# Side-chain replacements in a minibinder for a halobacterial GIY-YIG protein

The target was a GIY-YIG domain-containing protein from Halobacteria.

Target sequence: MSGTYVLVIDVSRSTTIEVGALGDREFATGTYAYIGSAFGPGGFSRVDRHRELAAGDRETRHWHVDYLLGHPATRLERAITFPDADRECELADSLPGEFVSGFGASDCDCPAHLLATPGGDAVLEAALDEGGRLERE

Starting binder sequence: NPHRIRFRITVRLDDENGESETRSYYYFARRIPTEALVAAVARSVIARHRRLRAGEPGFRVVNVYVRIESSRGNVYRYTYRYVDDELYLISRRQ

Co-folded model of the target and the binder:
């Protein structure tokens, strides 16, 4: 199954993370939302790979979000999926929060694919209002 | 999407000593944020604030004000009292 997804990521303490070629970036304590797409051959199995990376079961870093998920100060709390919908930039504008400039966005209209949010409950409520489906924890 | 409206959601937390903290967020939707979403945003901001100030005496949230400003010029205001980890809606104004 393919579509768009949102990861709810908690940062337990203010920390500086080297995000690949983006370089060092400061992340304040709080909850972030990452918006990604899963239209490749494995579809939403990409979300399972994110979970494996967050759990320390993968060491390869490819996307900006991999450096965030793999950091010990972060925890992947939830995933919300939007089946059969290519809404990555739309959802980046539709969730409550502030963009983390340059994160995950290289050539599209939206300024970033990561948001510093009010918190996980607000993200979940907004994502469900947009027709999202909460995945297992 | 031409049917979506940009909202700026501003949450102000007031403590018992007259100190205030404010944060703002963007939100796009076809309709105004539901009262449930407004409450969820307010609860999230309170939780984040308490977490950042853990172990620090003196800032106890007592009131929460949520201002929602649409790109079409509408303004909505929610006033909450915060008592015993519960939000109580005191007023809602447009």
């Amino acid at each position: 199954m393919s579509g768009t997804y949102v990861l709810v990521i908690d940062v337990s303490r203010s920390t500086t993370i080297e995000v690949g070629a983006l370089g060092d970036r400061e992340f304040a304590t709080g909850t972030y939302a990452y918006i990604g797409s899963a239209f490749g051959p494995g579809g939403f199995s990409r979300v399972d790979r994110h979970r494996e990376l967050a759990a320390g079961d993968r060491e390869t870093r490819h996307w900006h979000v991999d450096y965030l998920l793999g950091h010990p100060a972060t925890r992947l709390e939830r995933a919300i999926t939007f089946p059969d919908a290519d809404r990555e930039c739309e959802l980046a504008d539709s969730l409550p929060g502030e963009f983390v400039s340059g994160f995950g966005a290289s050539d599209c209209d939206c300024p970033a694919h990561l948001l510093a949010t009010p918190g996980g409950d607000a993200v979940l409520e907004a994502a469900l209002d947009e027709g999202g489906r909460l995945e297992r924890e | 999407n031409p049917h979506r409206i940009r909202f700026r959601i501003t949450v102000r937390l007031d403590d018992e000593n007259g100190e205030s903290e404010t944060r703002s967020y963007y939100y796009f939707a076809r309709r105004i944020p539901t009262e449930a979403l407004v409450a969820a945003v307010a609860r999230s901001v309170i939780a984040r604030h308490r977490r950042l100030r853990a172990g620090e005496p003196g800032f106890r949230v007592v009131n929460v004000y949520v201002r929602i400003e649409s790109s079409r010029g509408n303004v909505y205001r929610y006033t909450y009292r915060y008592v015993d980890d519960e939000l109580y809606l005191i007023s809602r104004r447009q």

Every structure and every effect on binding described here came from computation, not from experiment.

## Y25F + V45R

The first candidate, Y25F + V45R, ranked far below the starting design. The binder's Y25, on strand 2, had rested against target P118, and its V45, on helix 1, had grazed the same proline. With a hydroxyl removed from one and a long, charged side chain in place of the other, the binder could no longer be placed reliably. Either replacement could have been responsible. The starting design remained the template, the best design so far and the basis for the next candidate.

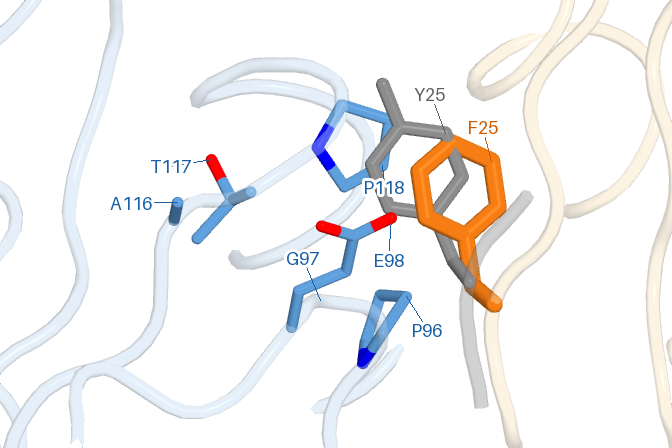
Y25F is shown near target P96, G97 and P118, with the old side chain gray, the new one orange and the target's residues blue. These views use one predicted model apiece and draw its polar contacts as dashes; the text counts only contacts that most of the models share.

## L37H + R51H

With L37H + R51H, both on helix 1, the modelled interface deteriorated sharply. Binder L37 had lain against target E125 and A126, while R51 had formed a salt bridge with target D10 and leaned on T29. Histidine is more polar than leucine, shorter than arginine and usually uncharged, so it may have suited neither site. No dependable binding arrangement emerged, and the pair was dropped.

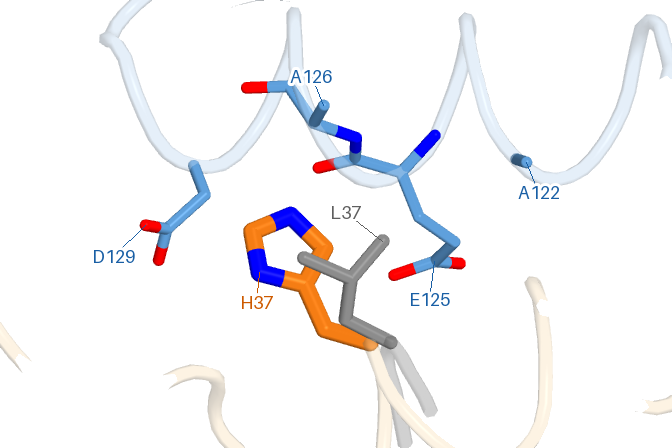
L37H is shown with target A122, E125, A126 and D129.

## R51Q

R51Q left the ranking about where it was. Glutamine gave up the salt bridge to target D10 and the contact with T29, and only brushed D10 and S12. Meanwhile the binder's R48 settled against target G30, which may have compensated. The salt bridge thus appeared dispensable here, although the template kept its arginine.

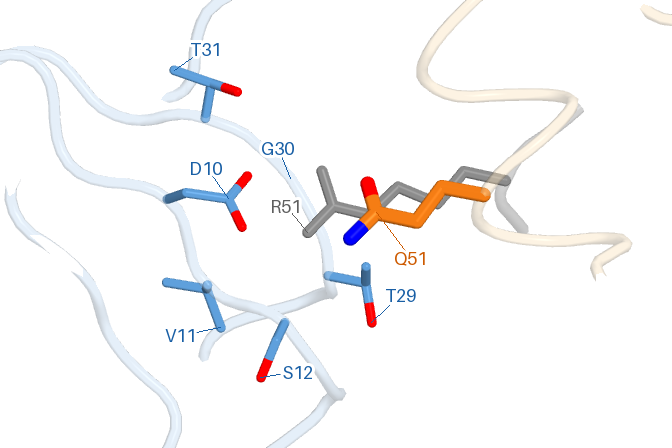
R51Q is shown beside target D10, S12 and T29.

## R51H

Predicted affinity was lower with R51H alone, and it was not kept. There was no trustworthy model of the complex to inspect. Since glutamine had been tolerated, losing the bridge to target D10 seemed an insufficient explanation, and perhaps the rigid ring fitted less easily than a flexible chain. The drop was smaller than with L37H + R51H, suggesting that L37H had done damage of its own.

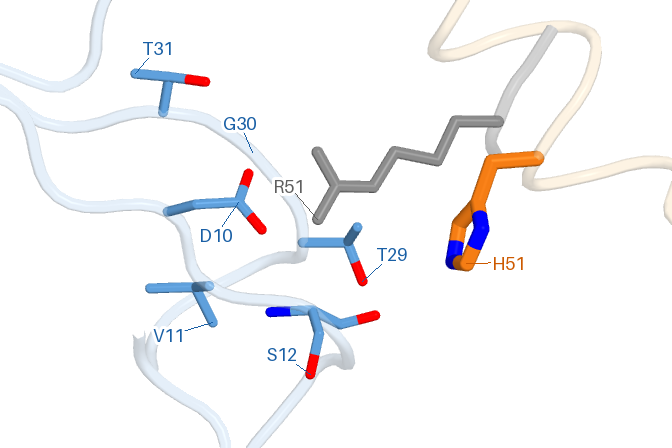
R51H is shown with target D10, V11, S12 and T29.

## V62I

The next candidate, V62I on strand 3, ranked level with the template. Neither valine nor the slightly larger isoleucine kept up any contact with the target, so the extra carbon presumably had little to act on. Valine stayed.

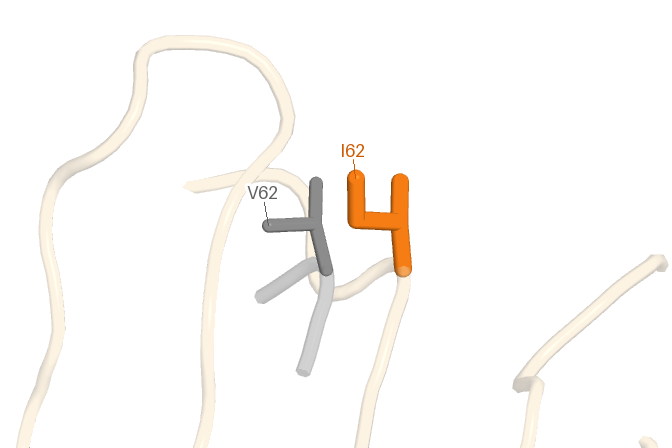
V62I is shown with no target residue near enough to draw.

## A29K

A29K, on strand 2, improved the modelled interface greatly. Alanine had made no lasting contact, whereas lysine reached a target helix and formed salt bridges with D129 and E130. The binder's Y27 also picked up target L95. A long, positive side chain facing two carboxylates was a plausible source of the gain, at least in this version of the binder. This candidate became the template.

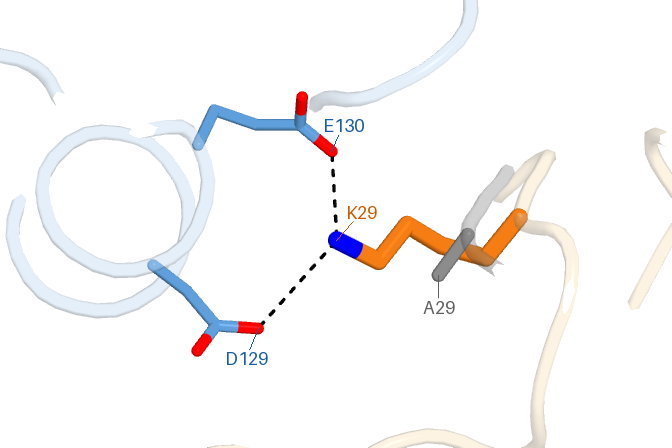
A29K is shown with target D129 and E130.

## L37F

Against the new template, L37F ranked far worse. Phenylalanine retained leucine's contacts with target E125 and A126 and added P96. Elsewhere, however, binder Y27 came away from target S94 and L95, and binder V41 from target P118. The larger ring probably wedged the surfaces apart, gaining a contact at its neighbours' expense. Leucine was retained.

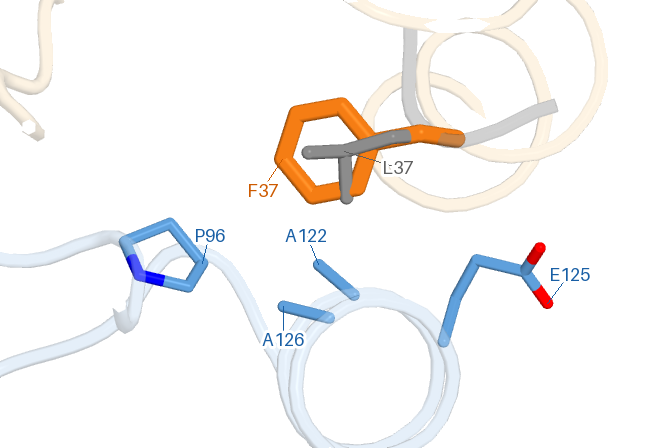
L37F is shown among target P96, A122, E125 and A126.

## Y27M

Predicted affinity rose with Y27M, on strand 2. Tyrosine had spread across target S94, L95 and P96, while methionine lay against P96 alone. The binder's Y25 also lost target T117, and its V41 lost P118. A flexible, nonpolar chain may have sat more comfortably on the proline, but the contacts themselves did not explain the gain. M27 joined K29 in the template.

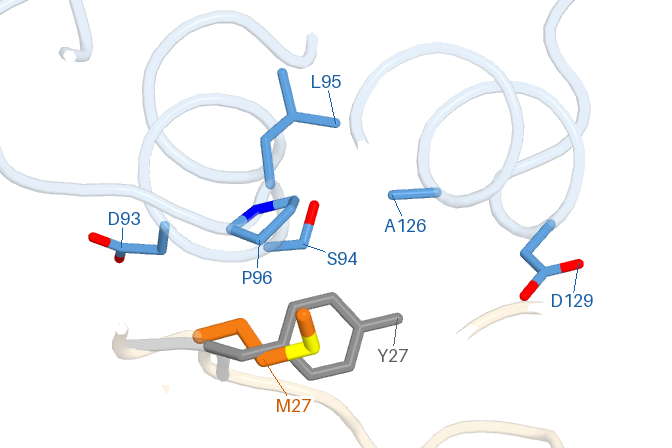
Y27M is shown near target S94, L95 and P96.

## F28S

F28S made no appreciable difference to the ranking. Like phenylalanine, serine lay against target D93 and shared a backbone-to-backbone hydrogen bond with it. Binder Y25 gained contacts with target G97 and T117, and binder V41 returned to P118. This strand 2 position seemed to work largely through its main chain, with no need for a ring. The template was unchanged.

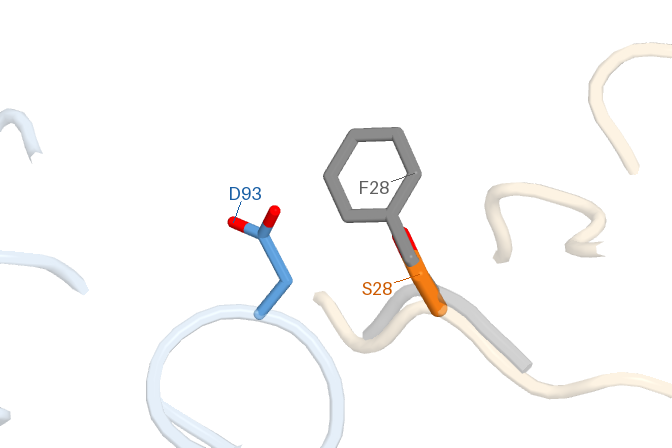
F28S is shown beside target D93.

## R48L

The candidate carrying R48L, on helix 1, ranked higher. Arginine had only skimmed target P118 in the template, and leucine lightly touched T29, G30 and P118. Binder Y25 gained target G97, while binder R51 slipped off T29. These small shifts offered no clear explanation, though a compact nonpolar side chain may have suited these uncharged loop residues better than a charge without a partner. L48 was carried forward.

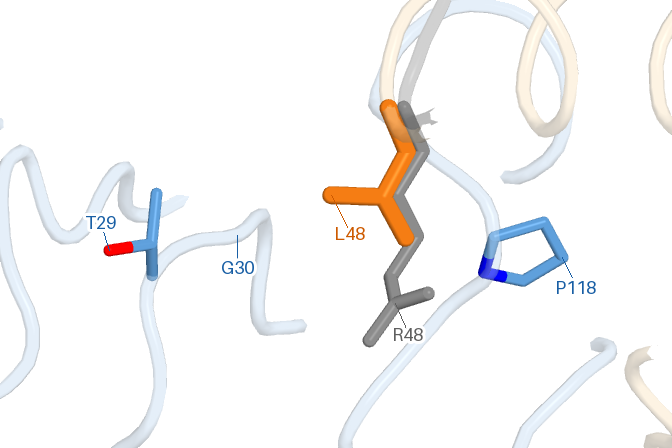
R48L is shown with target T29, G30 and P118.

## A36R

A36R was expected neither to help nor to hurt. From helix 1, alanine had scarcely reached target E125, whereas arginine lay along it and formed a salt bridge. The cost of immobilizing a long side chain and stripping water from both charges may have cancelled the attraction. The replacement was not adopted.

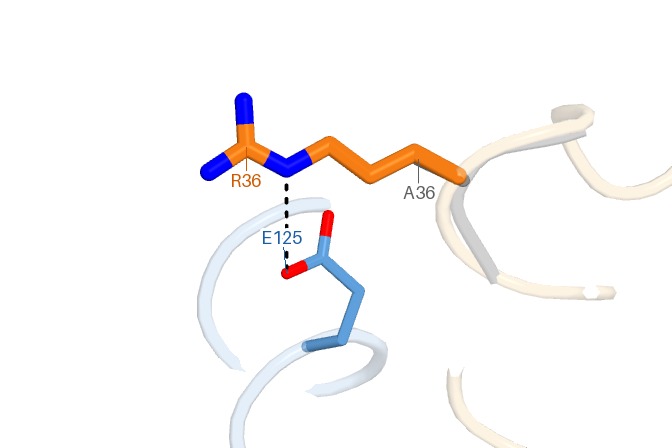
A36R is shown next to target E125.

## A36N

At the same position, A36N also left predicted affinity essentially unchanged. Asparagine, like alanine, made only glancing contact with target E125. With small, polar and charged side chains all ranking alike, binder position 36 looked like a permissive spot at the rim. It remained alanine.

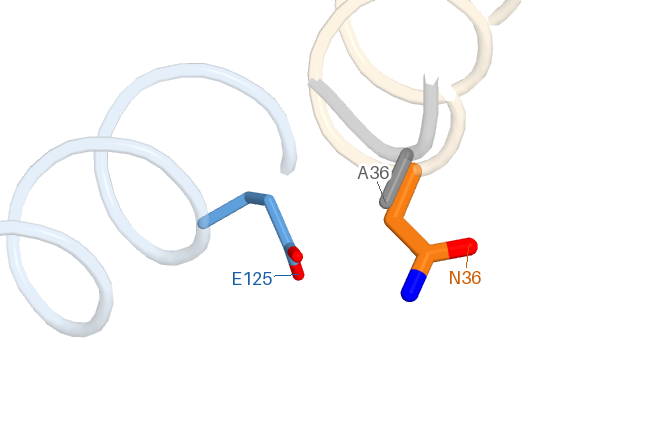
A36N is shown with target E125.

## K29H

The modelled interface held steady with K29H. By this stage the template's lysine bridged only to target E130, and histidine made a hydrogen bond to that same glutamate. A full positive charge therefore seemed unnecessary in this setting, though the template kept lysine.

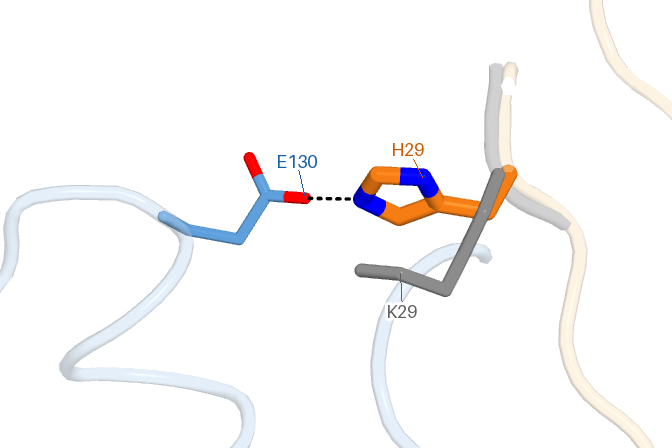
K29H is shown beside target E130.

## F28Y

F28Y ranked about the same as the template and was set aside. Tyrosine preserved both the main-chain pairing and the packing with target D93, and added a backbone hydrogen bond to target S94. That bond brought no evident benefit, perhaps because it merely replaced one with water.

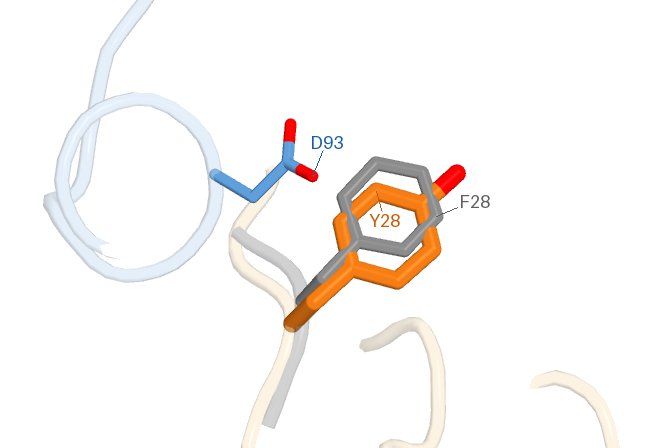
F28Y is shown with target D93.

## F28S + K29A

Together, F28S + K29A ranked better and became the template. Serine kept the main-chain pairing with target D93 and made further hydrogen bonds to that residue's backbone and side chain. Alanine surrendered the salt bridge to target E130, leaving only a faint contact. Elsewhere, binder L37 gained target A122 and binder R51 regained T29, while binder S44 lost its hydrogen bond to the backbone of A122.

Neither replacement could take the credit alone. In earlier templates, F28S had been neutral and lysine had far outranked alanine at position 29. The two small side chains may have let the strand settle differently against D93, which would mean that each residue's worth depended on its surroundings.

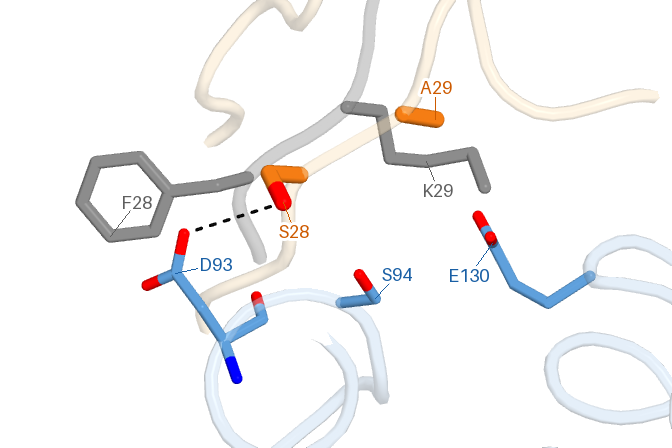
F28S + K29A is shown with target D93, S94 and E130.

## R4K + V45L

R4K + V45L produced no real change in predicted affinity. In a binder loop, lysine reproduced arginine's salt bridges with target E90 and E130, its hydrogen bond to S94 and its proximity to the like-charged R87. On helix 1, leucine pressed against target P118, which valine had only grazed.

Binder N1 gained a hydrogen bond to target E90, and binder L48 closed on T29. In exchange, binder Y26 left target E98, R51 left target T29, and S28 lost its extra bond to the backbone of D93. Gains and losses apparently balanced, and the template stood.

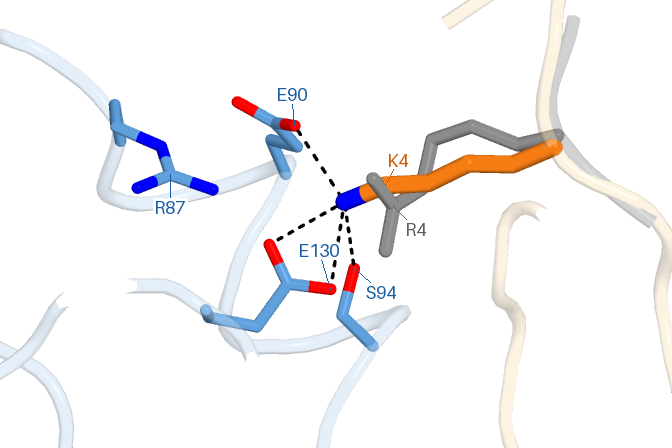
R4K is shown among target R87, E90, S94 and E130.

## Y27M + F28S + R48L

The best design overall was the template that emerged from F28S + K29A, and it ranked far above the start. Because position 29 had returned to alanine, its net replacements were Y27M + F28S + R48L.

Final binder sequence: NPHRIRFRITVRLDDENGESETRSYYMSARRIPTEALVAAVARSVIALHRRLRAGEPGFRVVNVYVRIESSRGNVYRYTYRYVDDELYLISRRQ

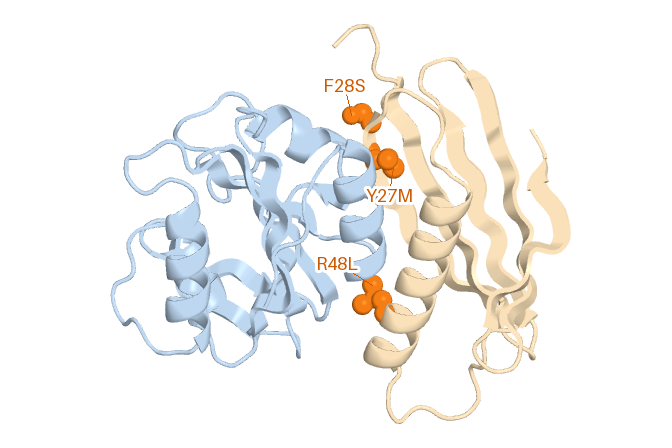
The whole final complex is shown with the target pale blue, the binder pale orange and the side chains changed by Y27M + F28S + R48L as orange spheres.

For this target, the predictions favored a binder that engaged through strand 2 and helix 1. On the strand, the backbones of Y26 and residue 28 paired with target G97 and D93, while the aromatic Y25 covered target G97, T117 and P118. Flexible, nonpolar methionine was preferred to tyrosine at binder position 27. Small, hydrogen-bonding serine at 28 did best with alanine at 29, although lysine at 29 had been strongly favored in the starting context.

On the helix, the predictions favored leucine at 37, against target A122, E125 and A126, and leucine over arginine at 48. Binder V41 and S44 offered compact side chains to target P118, and L52 rested on target T29. Binder position 51 accepted a flexible polar residue, arginine or glutamine, near target D10. In the loop, either arginine or lysine at position 4 met target E90 and E130.

The predictions argued against a ring at binder position 37, histidine at 51 and the combination Y25F + V45R, and gave no reward for the replacements at 36 or 62. Overall, they seemed to favor side chains that fitted with their neighbours, since an added contact or salt bridge did not reliably raise predicted affinity.